The target is a 4-vinyl reductase (4VR) domain-containing protein from a Thermoprotei archaeon, and the sequence used here may cover just one domain of it. The binding site lies mostly on helices, with neighbouring loops and a short stretch of strand, and it mixes nonpolar side chains with charged ones.

Target sequence: MSFTLNDAKAMLSTAHEMFKSAGKAFLYYLGLGLGKRKAEEVAICTRIRDPLEYAVLWAQSMGWGEFAIRRSIGKVYVLARNLFECFREEAEEVSPEPRSQIFRGFLAGFLSRIWGKDVKVVEIKCTAKGDECCEFEITPS

The binder is a 79-residue minibinder with three helices.

Starting binder sequence: QSKAEEMLSYLRQLRRLAEENDGDGDLDWKDPEVQDLMQKFAKAFDSVMLGDKDDEKISKEEFREGMKEAKAAAEEEEQ

Predicted complex (target, then binder):
């Protein structure tokens, strides 16, 4: 009764081929909801020191990818390698758009719930577009 | 039988609805039939990722609000 990486790949391949604007929004919605629900679970635990670090480590423990956080003045970024949504070596073409809707939605939902304010997460680099790794810019509003 | 097969079935039904939609072959997320399938998929997804808990929390209003937020986020990323 498990959802494997292969199951995720098959689902995402199907979704990307069938959906356009609404499909991207739906994938983001899935991540957003997951993030908010995970944040609700951990809000019971009062020992979270760094919500962003917790979120990416949990995603890594789930096998979603390998993550690093880069912080600079007023800017926070998450770098990801082997991110499951960007797995597309079987696809013929690079994508004209970033593909990590579930993951960026997860971060937005998790962080917004913990911080109590809207959080924007934008994928500025994506391996599906041919970039070396995926990179997300995180902006609290 | 499996959660993955159930979820794929919902996606195939969503594909059929998108193909029947006159607007660019995209989904009409405001269509009640589309909303029902999306909600079913989302419940299954959460169950797989977080383990089953009571998931009756996804009301039609919560779904609509979440999708509005998701569409806004998708549109901002297009630039």
């Amino acid at each position: 009764m498990s959802f494997t990486l292969n199951d995720a790949k098959a689902m995402l391949s199907t979704a990307h081929e069938m959906f356009k604007s609404a499909g991207k929004a739906f994938l983001y919605y899935l991540g957003l909801g997951l993030g908010k629900r995970k944040a609700e679970e951990v809000a019971i635990c009062t020992r979270i020191r760094d919500p962003l670090e917790y979120a990416v480590l949990w995603a890594q423990s789930m096998g979603w990818g390998e993550f690093a956080i880069r912080r600079s003045i007023g800017k926070v970024y998450v770098l990801a390698r082997n991110l499951f949504e960007c797995f597309r070596e079987e696809a013929e073409e690079v994508s004209p758009e970033p593909r990590s809707q579930i993951f960026r939605g997860f971060l937005a939902g998790f962080l917004s719930r913990i911080w109590g304010k809207d959080v924007k997460v934008v994928e500025i680099k994506c391996t599906a577009k041919g970039d070396e790794c995926c990179e997300f810019e995180i902006t609290p509003s | 039988q499996s959660k993955a097969e159930e979820m794929l079935s919902y996606l195939r039904q969503l594909r059929r609805l998108a193909e029947e939609n006159d607007g660019d072959g995209d989904l009409d997320w405001k269509d009640p039939e589309v909303q029902d399938l999306m909600q079913k998929f989302a419940k299954a997804f959460d169950s797989v990722m977080l383990g089953d808990k009571d998931d009756e929390k996804i009301s039609k209003e919560e779904f609509r609000e979440g999708m509005k937020e998701a569409k806004a986020a998708a549109e901002e990323e297009e630039q």

Every structure here is a computer model, and every effect on binding is predicted from those models rather than measured. Each mutant is made from the running best, initially the starting design, and compared with it.

## Mutant 1

The R15->S + D26->N + A70->E mutant is set against the running best, and its predicted binding is far inferior. Originally, binder R15 rests on target M18, binder D26 hydrogen-bonds to the backbone of target K20 and A22, and binder A70 nestles among target A25, Y28 and Y29. The mutant cannot be placed reliably on the target, so its contacts are unknown. A charged glutamate may fit poorly in the alanine's snug, nonpolar spot, but the three replacements cannot be judged separately. The starting design stays.

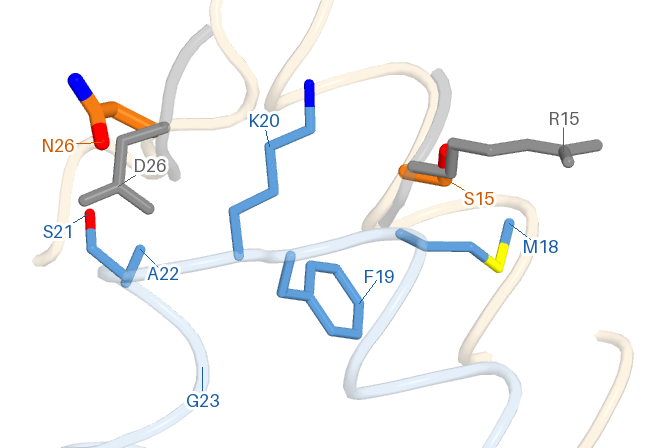
D26->N and R15->S near target M18, F19, K20 and A22, with old side chains in gray, new ones in orange and target residues in blue. Each close-up shows one of several predicted models, with close polar atoms joined by dashes; some don't hold up in repeat predictions, and the text doesn't count them.

## Mutant 2

If L11->V + V48->M + K53->H is introduced, the predicted verdict for binding is no change. In the binder's first helix, L11 reaches target M11, T14 and F19, whereas the shorter valine reaches only T14. Methionine at binder position 48 keeps valine's contact with target F3, and loop position 53 has no lasting contact either way. Binder M7 also loses target F3, and binder L8 loses target M11. The contacts do not explain why these losses cost so little. Nothing is carried forward.

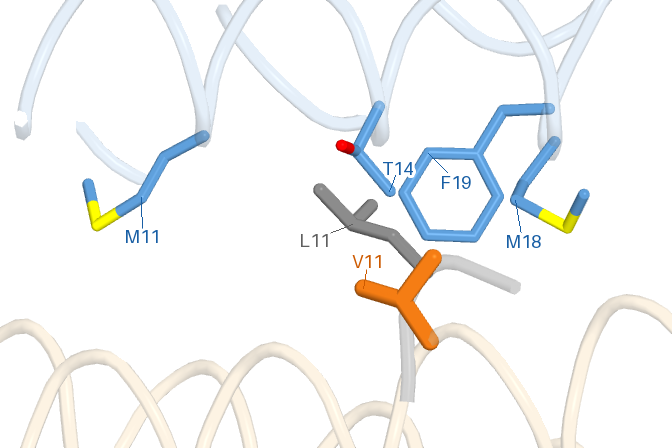
L11->V beside target M11, T14, M18 and F19.

## Mutant 3

Once the D46->F mutant is considered, binding is expected to increase greatly relative to the running best. D46, in the binder's second helix, lies against target R37 and forms a salt bridge with it. Phenylalanine gives up that charge pair but still touches R37, and it extends across target L30, G33 and L34.

Glycine has no side chain, so it leaves a hollow on a helix surface that a flat ring can fill. Covering this hollow and the flanking leucines is probably worth more than a salt bridge that must compete with water. This mutant becomes the running best.

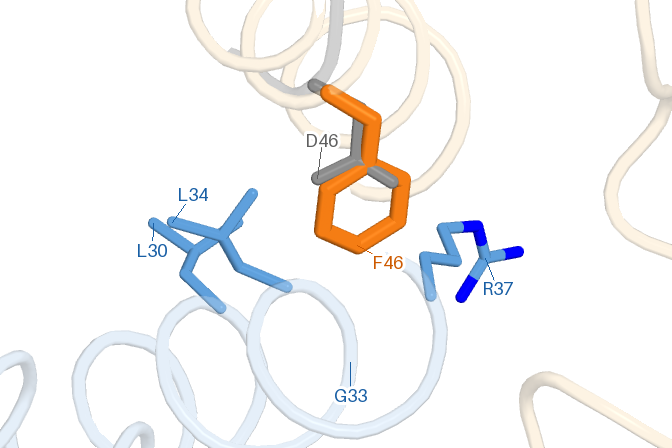
D46->F with target L30, G33, L34 and R37.

## Mutant 4

Introducing V48->L + A74->V + E77->Q into the binder increases its predicted affinity for the target. Leucine at binder position 48 keeps the contact with target F3. In the third helix, binder A74 only grazes target A25 and R104, while valine settles against K24 and A25, plausibly filling spare room.

Binder E77 has a salt bridge with target R104 and a hydrogen bond to Q101. Glutamine trades these for hydrogen bonds to R104 and the backbone of target E123, and it also touches V122. A neutral amide may suit a spot with both positive and negative neighbours. No replacement is tested alone, so the gain belongs to the set, and all three enter the running best.

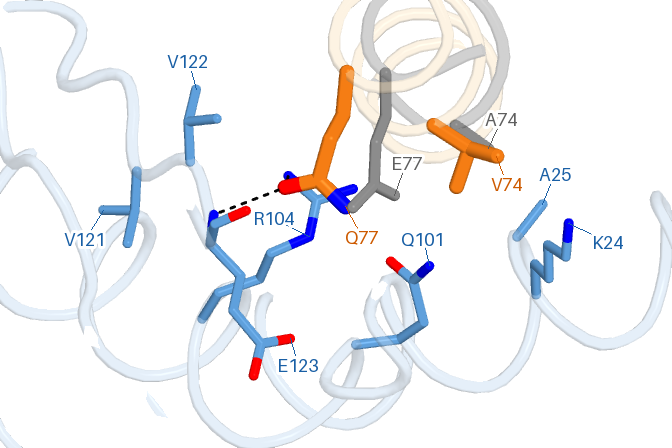
E77->Q and A74->V among target K24, A25, Q101, R104, V122 and E123.

## Mutant 5

Against the target, the M38->Q mutant is predicted to perform on par with the running best. Binder M38, in the second helix, leans on the ring of target F26, and glutamine does the same. Their similar length and flexibility may be enough to preserve this contact despite the added polarity. M38 stays.

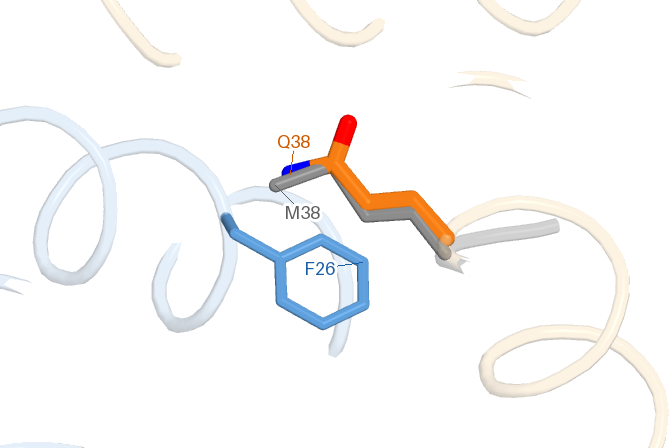
M38->Q next to target F26.

## Mutant 6

Set against the running best, the L8->M + R15->K + M38->Q mutant is indistinguishable in predicted binding. The new side chains keep their respective target partners, M11, M18 and F26. Around them, binder L11 shifts from target M11 to A15, binder W29 gains contacts with target F19 and A22, and binder D24 and D26 lose hydrogen bonds to target K20 and A22. Gains and losses may roughly cancel, and the mutant is not kept.

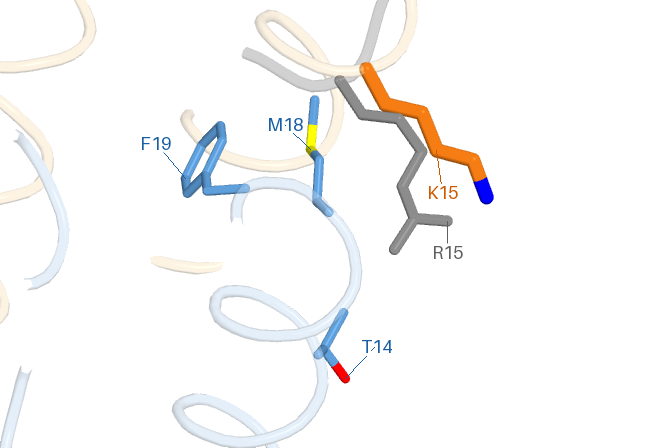
R15->K near target T14, M18 and F19.

## Mutant 7

With L14->N + F45->Y + L50->Q, the predicted verdict for binding is severe impairment. Binder L14 lies against target F19, but asparagine merely brushes M18. Binder F45 covers target L30 and L34, whereas tyrosine meets M11 and L30. Glutamine at binder position 50 keeps target L34 and R37 but loses K38. Binder D24 and D26 also lose their hydrogen bonds to target K20 and A22, although some new contacts form nearby.

Each replacement brings a polar group to a largely nonpolar contact, where shedding water is costly. That is a likely cause, though their individual shares are unknown. The running best stands.

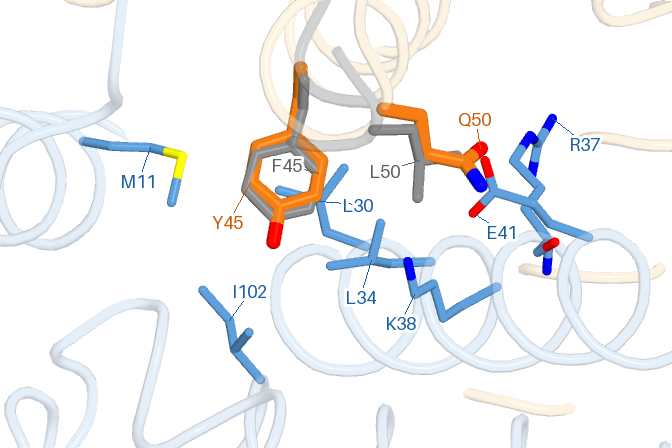
F45->Y and L50->Q facing target M11, L30, L34, R37 and K38.

## Mutant 8

For the L8->M mutant, binding is expected to stay level with the running best. Leucine and methionine at this position in the binder's first helix both touch target M11. They are nonpolar and similar in volume, which probably makes them interchangeable here. L8 is retained.

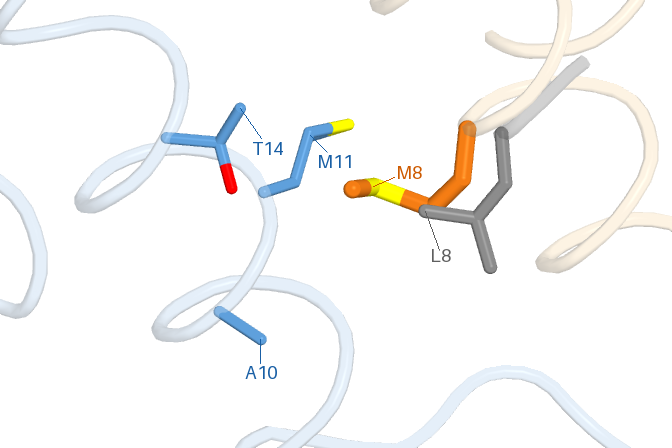
L8->M beside target A10, M11 and T14.

## Mutant 9

Introducing A4->V + L8->M + M38->Q leaves the binder's predicted affinity essentially unchanged. Binder A4 has no persistent contact in the running best, while valine reaches target D7. The other two replacements keep target M11 and F26, and binder W29 picks up target A22. Valine cannot pair with an aspartate's charge, so that added contact may be worth little. None is adopted.

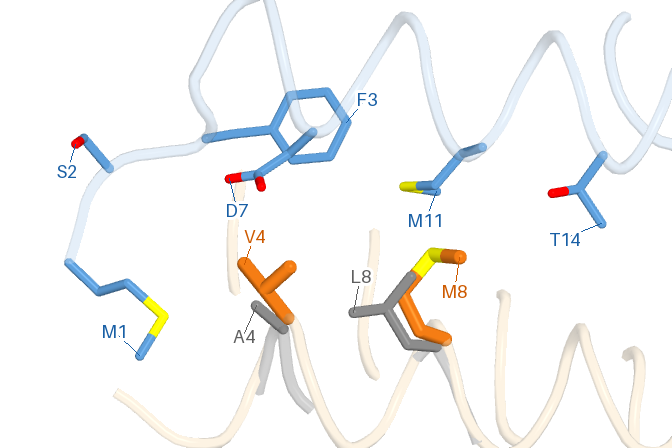
L8->M and A4->V near target F3, D7, M11 and T14.

## Mutant 10

The A4->I mutant is predicted to perform on par with the running best. Like valine, isoleucine reaches target D7 where the binder's alanine makes no lasting contact. Extra nonpolar bulk seems to earn little against a charged residue at the edge of the site. A4 stays.

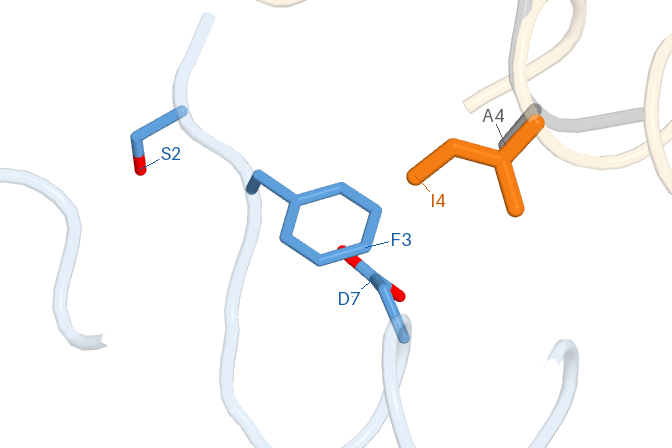
A4->I near target S2, F3 and D7.

## Mutant 11

When R15->K alone is set against the running best, predicted binding is indistinguishable. The binder's lysine rests on target M18 just as its arginine does. Both have a long hydrocarbon stem, which probably matters more to a methionine than the shape of the charged tip. R15 is retained.

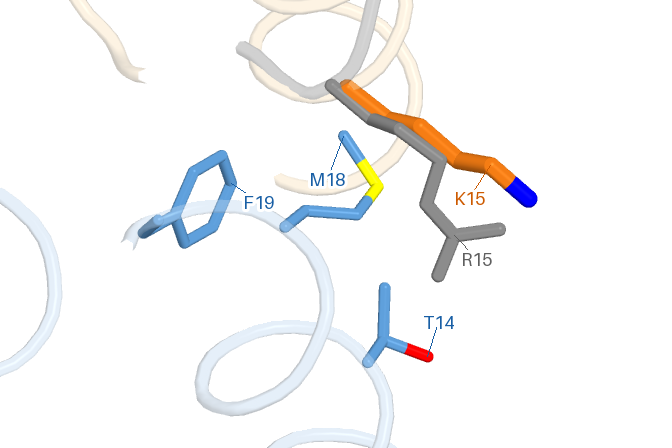
R15->K alongside target T14, M18 and F19.

## Mutant 12

If Q1->M is introduced, the computed verdict for binding is no change. This is the binder's N-terminal residue, and neither side chain stays in contact with the target, so the added nonpolar surface has no apparent partner. The replacement is dropped.

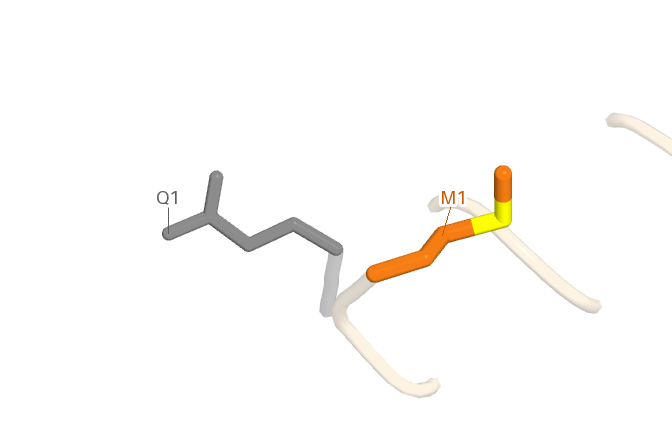
Q1->M, with no target residue close enough to be drawn.

## Mutant 13

Once the D24->N mutant is considered, binding is expected to remain level with the running best. Binder D24, in the loop after the first helix, touches target K20 and hydrogen-bonds to it through its own backbone. Asparagine loses the close contact but keeps the bond. A backbone bond needs no particular side chain, which may explain why the charge is dispensable. D24 stays.

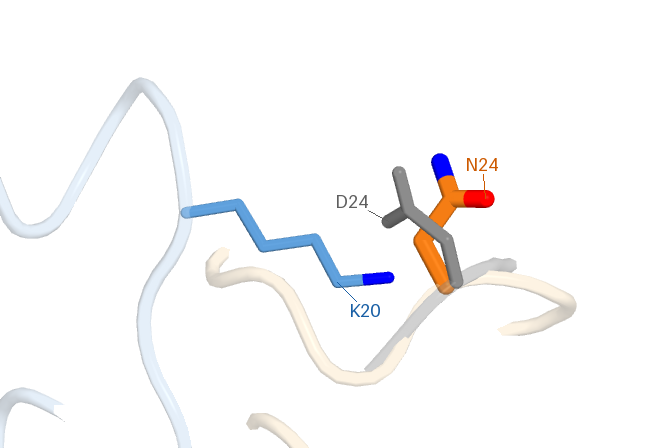
D24->N next to target K20.

## Mutant 14

Introducing A4->Q leaves predicted affinity about where it is. Glutamine reaches target F3, which the binder's alanine does not. With valine, isoleucine and glutamine all adding a contact to no clear effect, binder position 4 appears peripheral. The running best is unchanged.

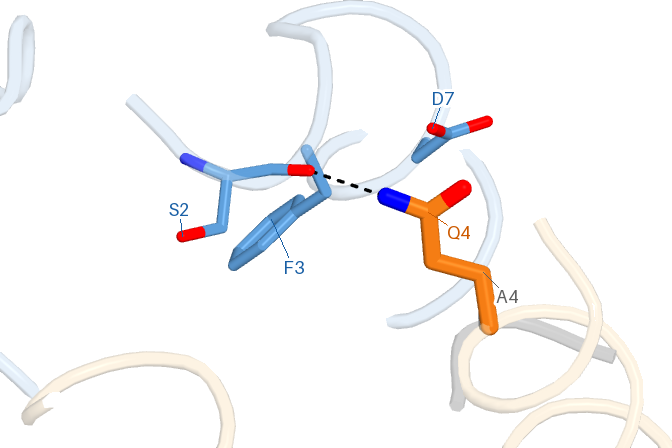
A4->Q near target S2, F3 and D7.

## Mutant 15

Against the target, the R15->H mutant is expected to perform much like the running best. The binder's histidine ring takes over arginine's contact with target M18. Histidine is shorter and mostly neutral, suggesting that neither full length nor positive charge is required. It is not carried forward.

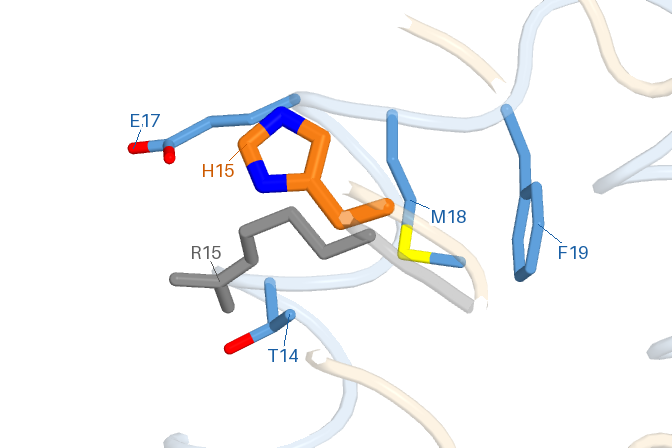
R15->H beside target T14, E17, M18 and F19.

## Mutant 16

The R15->L mutant is set against the running best, and predicted binding is comparable. Leucine also touches target M18, and binder D26 gains a hydrogen bond to the backbone of target G23. Arginine, lysine, histidine and leucine all serve about equally, so M18 seems to need only some side-chain surface to lean on. R15 remains.

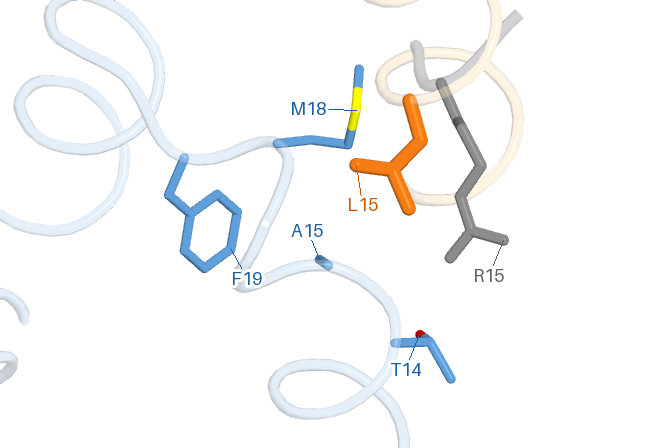
R15->L beside target T14, A15, M18 and F19.

## Mutant 17

If G66->I is introduced, the predicted verdict for binding is impairment. G66, in the binder's third helix, only skims target Y29 and L32. Isoleucine makes firm contact with Y29, but its neighbours suffer. Binder E62 loses its salt bridge with target R37, and binder E69 loses both its salt bridge with target K36 and its contact with L32. Binder E78 also comes against the like-charged target E97.

The branched side chain probably wedges the helix out of position, costing more than the new contact returns. G66 stays.

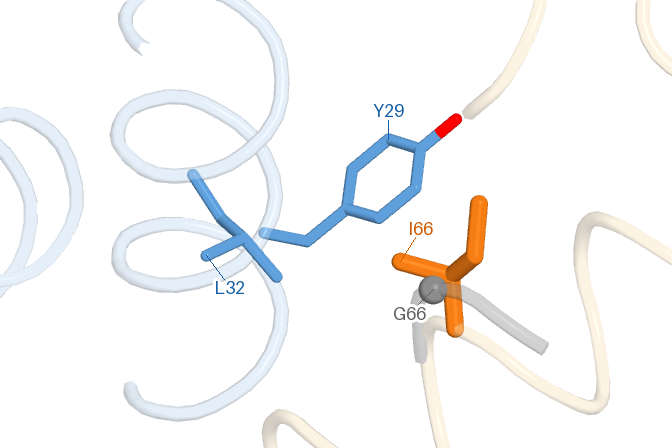
G66->I facing target Y29 and L32.

## Mutant 18

For the A4->V + A18->R + E76->D mutant, binding is expected to stay level with the running best. Binder V4 again meets target D7. Binder A18 touches target F19, whereas arginine touches M18 and hydrogen-bonds to the backbone of E17. It also brings its positive charge near target K20, which may offset the new bond. Aspartate at binder position 76 preserves glutamate's salt bridge with target K120. The set is not kept.

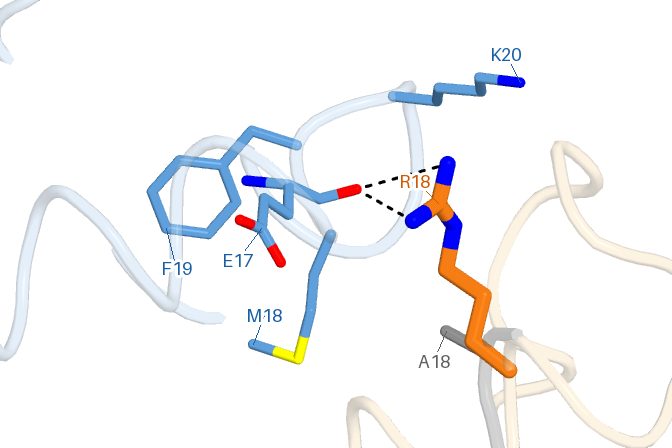
A18->R near target E17, M18, F19 and K20.

## Mutant 19

Introducing F41->K + E62->D + V74->I decreases the binder's predicted affinity. Binder F41 spans target M11, F26 and L30, while lysine hardly reaches even F26. The shorter aspartate at binder position 62 loses the salt bridge with target R37. Isoleucine at binder position 74 keeps target K24 and A25 and adds Q101. Elsewhere, binder L48 loses target F3, while binder W29 gains target A22 and F26.

Trading a central aromatic ring for a charge is the likeliest cause, although the lost salt bridge may contribute and neither is isolated. The running best stands.

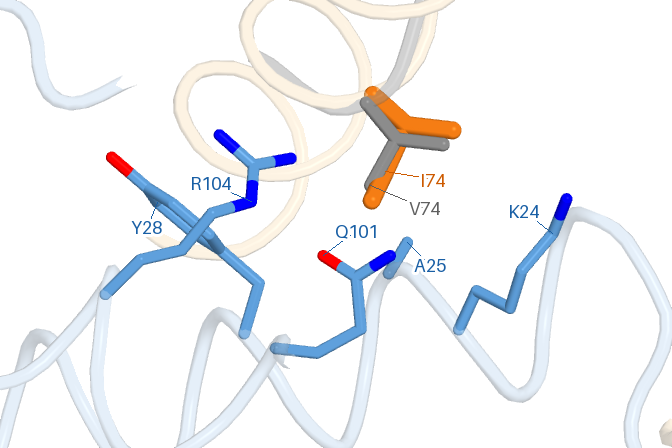
V74->I among target K24, A25, Y28, Q101 and R104.

## The best design and what the target wants

The best design overall is mutant 4, which carries D46->F + V48->L + A74->V + E77->Q. It is predicted to bind far better than the starting design, and its interface is modelled with confidence.

Final binder sequence: QSKAEEMLSYLRQLRRLAEENDGDGDLDWKDPEVQDLMQKFAKAFFSLMLGDKDDEKISKEEFREGMKEAKAAVEEQEQ

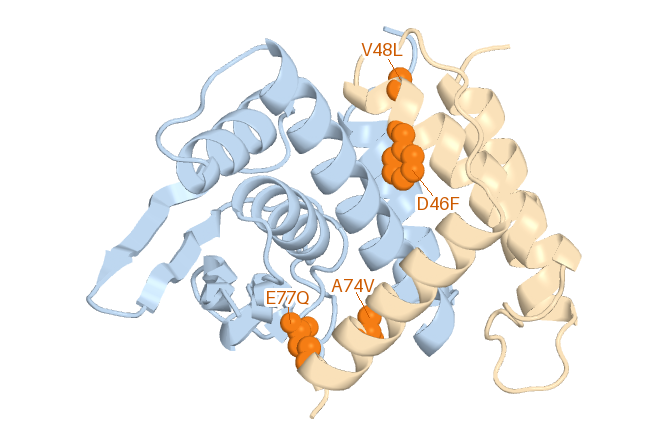
The whole final complex, with the target in pale blue, the binder in pale orange and the side chains that differ from the start as orange spheres.

The predictions favor a nonpolar centre on the binder's second helix. Binder F41, F45 and F46 cover target M11, F26, L30, G33 and L34, with L48, M49 and L50 extending the patch. The clearest single gain comes from an aromatic ring at position 46. Binder L11, L14 and L27 add nonpolar cover for target F19.

Along the binder's third helix, the predictions favor a close fit: glycine at 66, probably a small residue at 70, and F63 and M67 against target Y29. Valine at 74 and glutamine at 77 are favored as a set with leucine at 48. Binder E62, E69 and E76 supply acidic partners for target R37, K36 and K120.

Binder positions 1, 4, 8, 15, 24 and 38 accept the replacements tested singly, with no predicted gain. What the predictions discourage is bulk at position 66 and, judging from combined replacements only, added polarity or charge at the nonpolar contacts of positions 14, 41, 45, 50 and 70.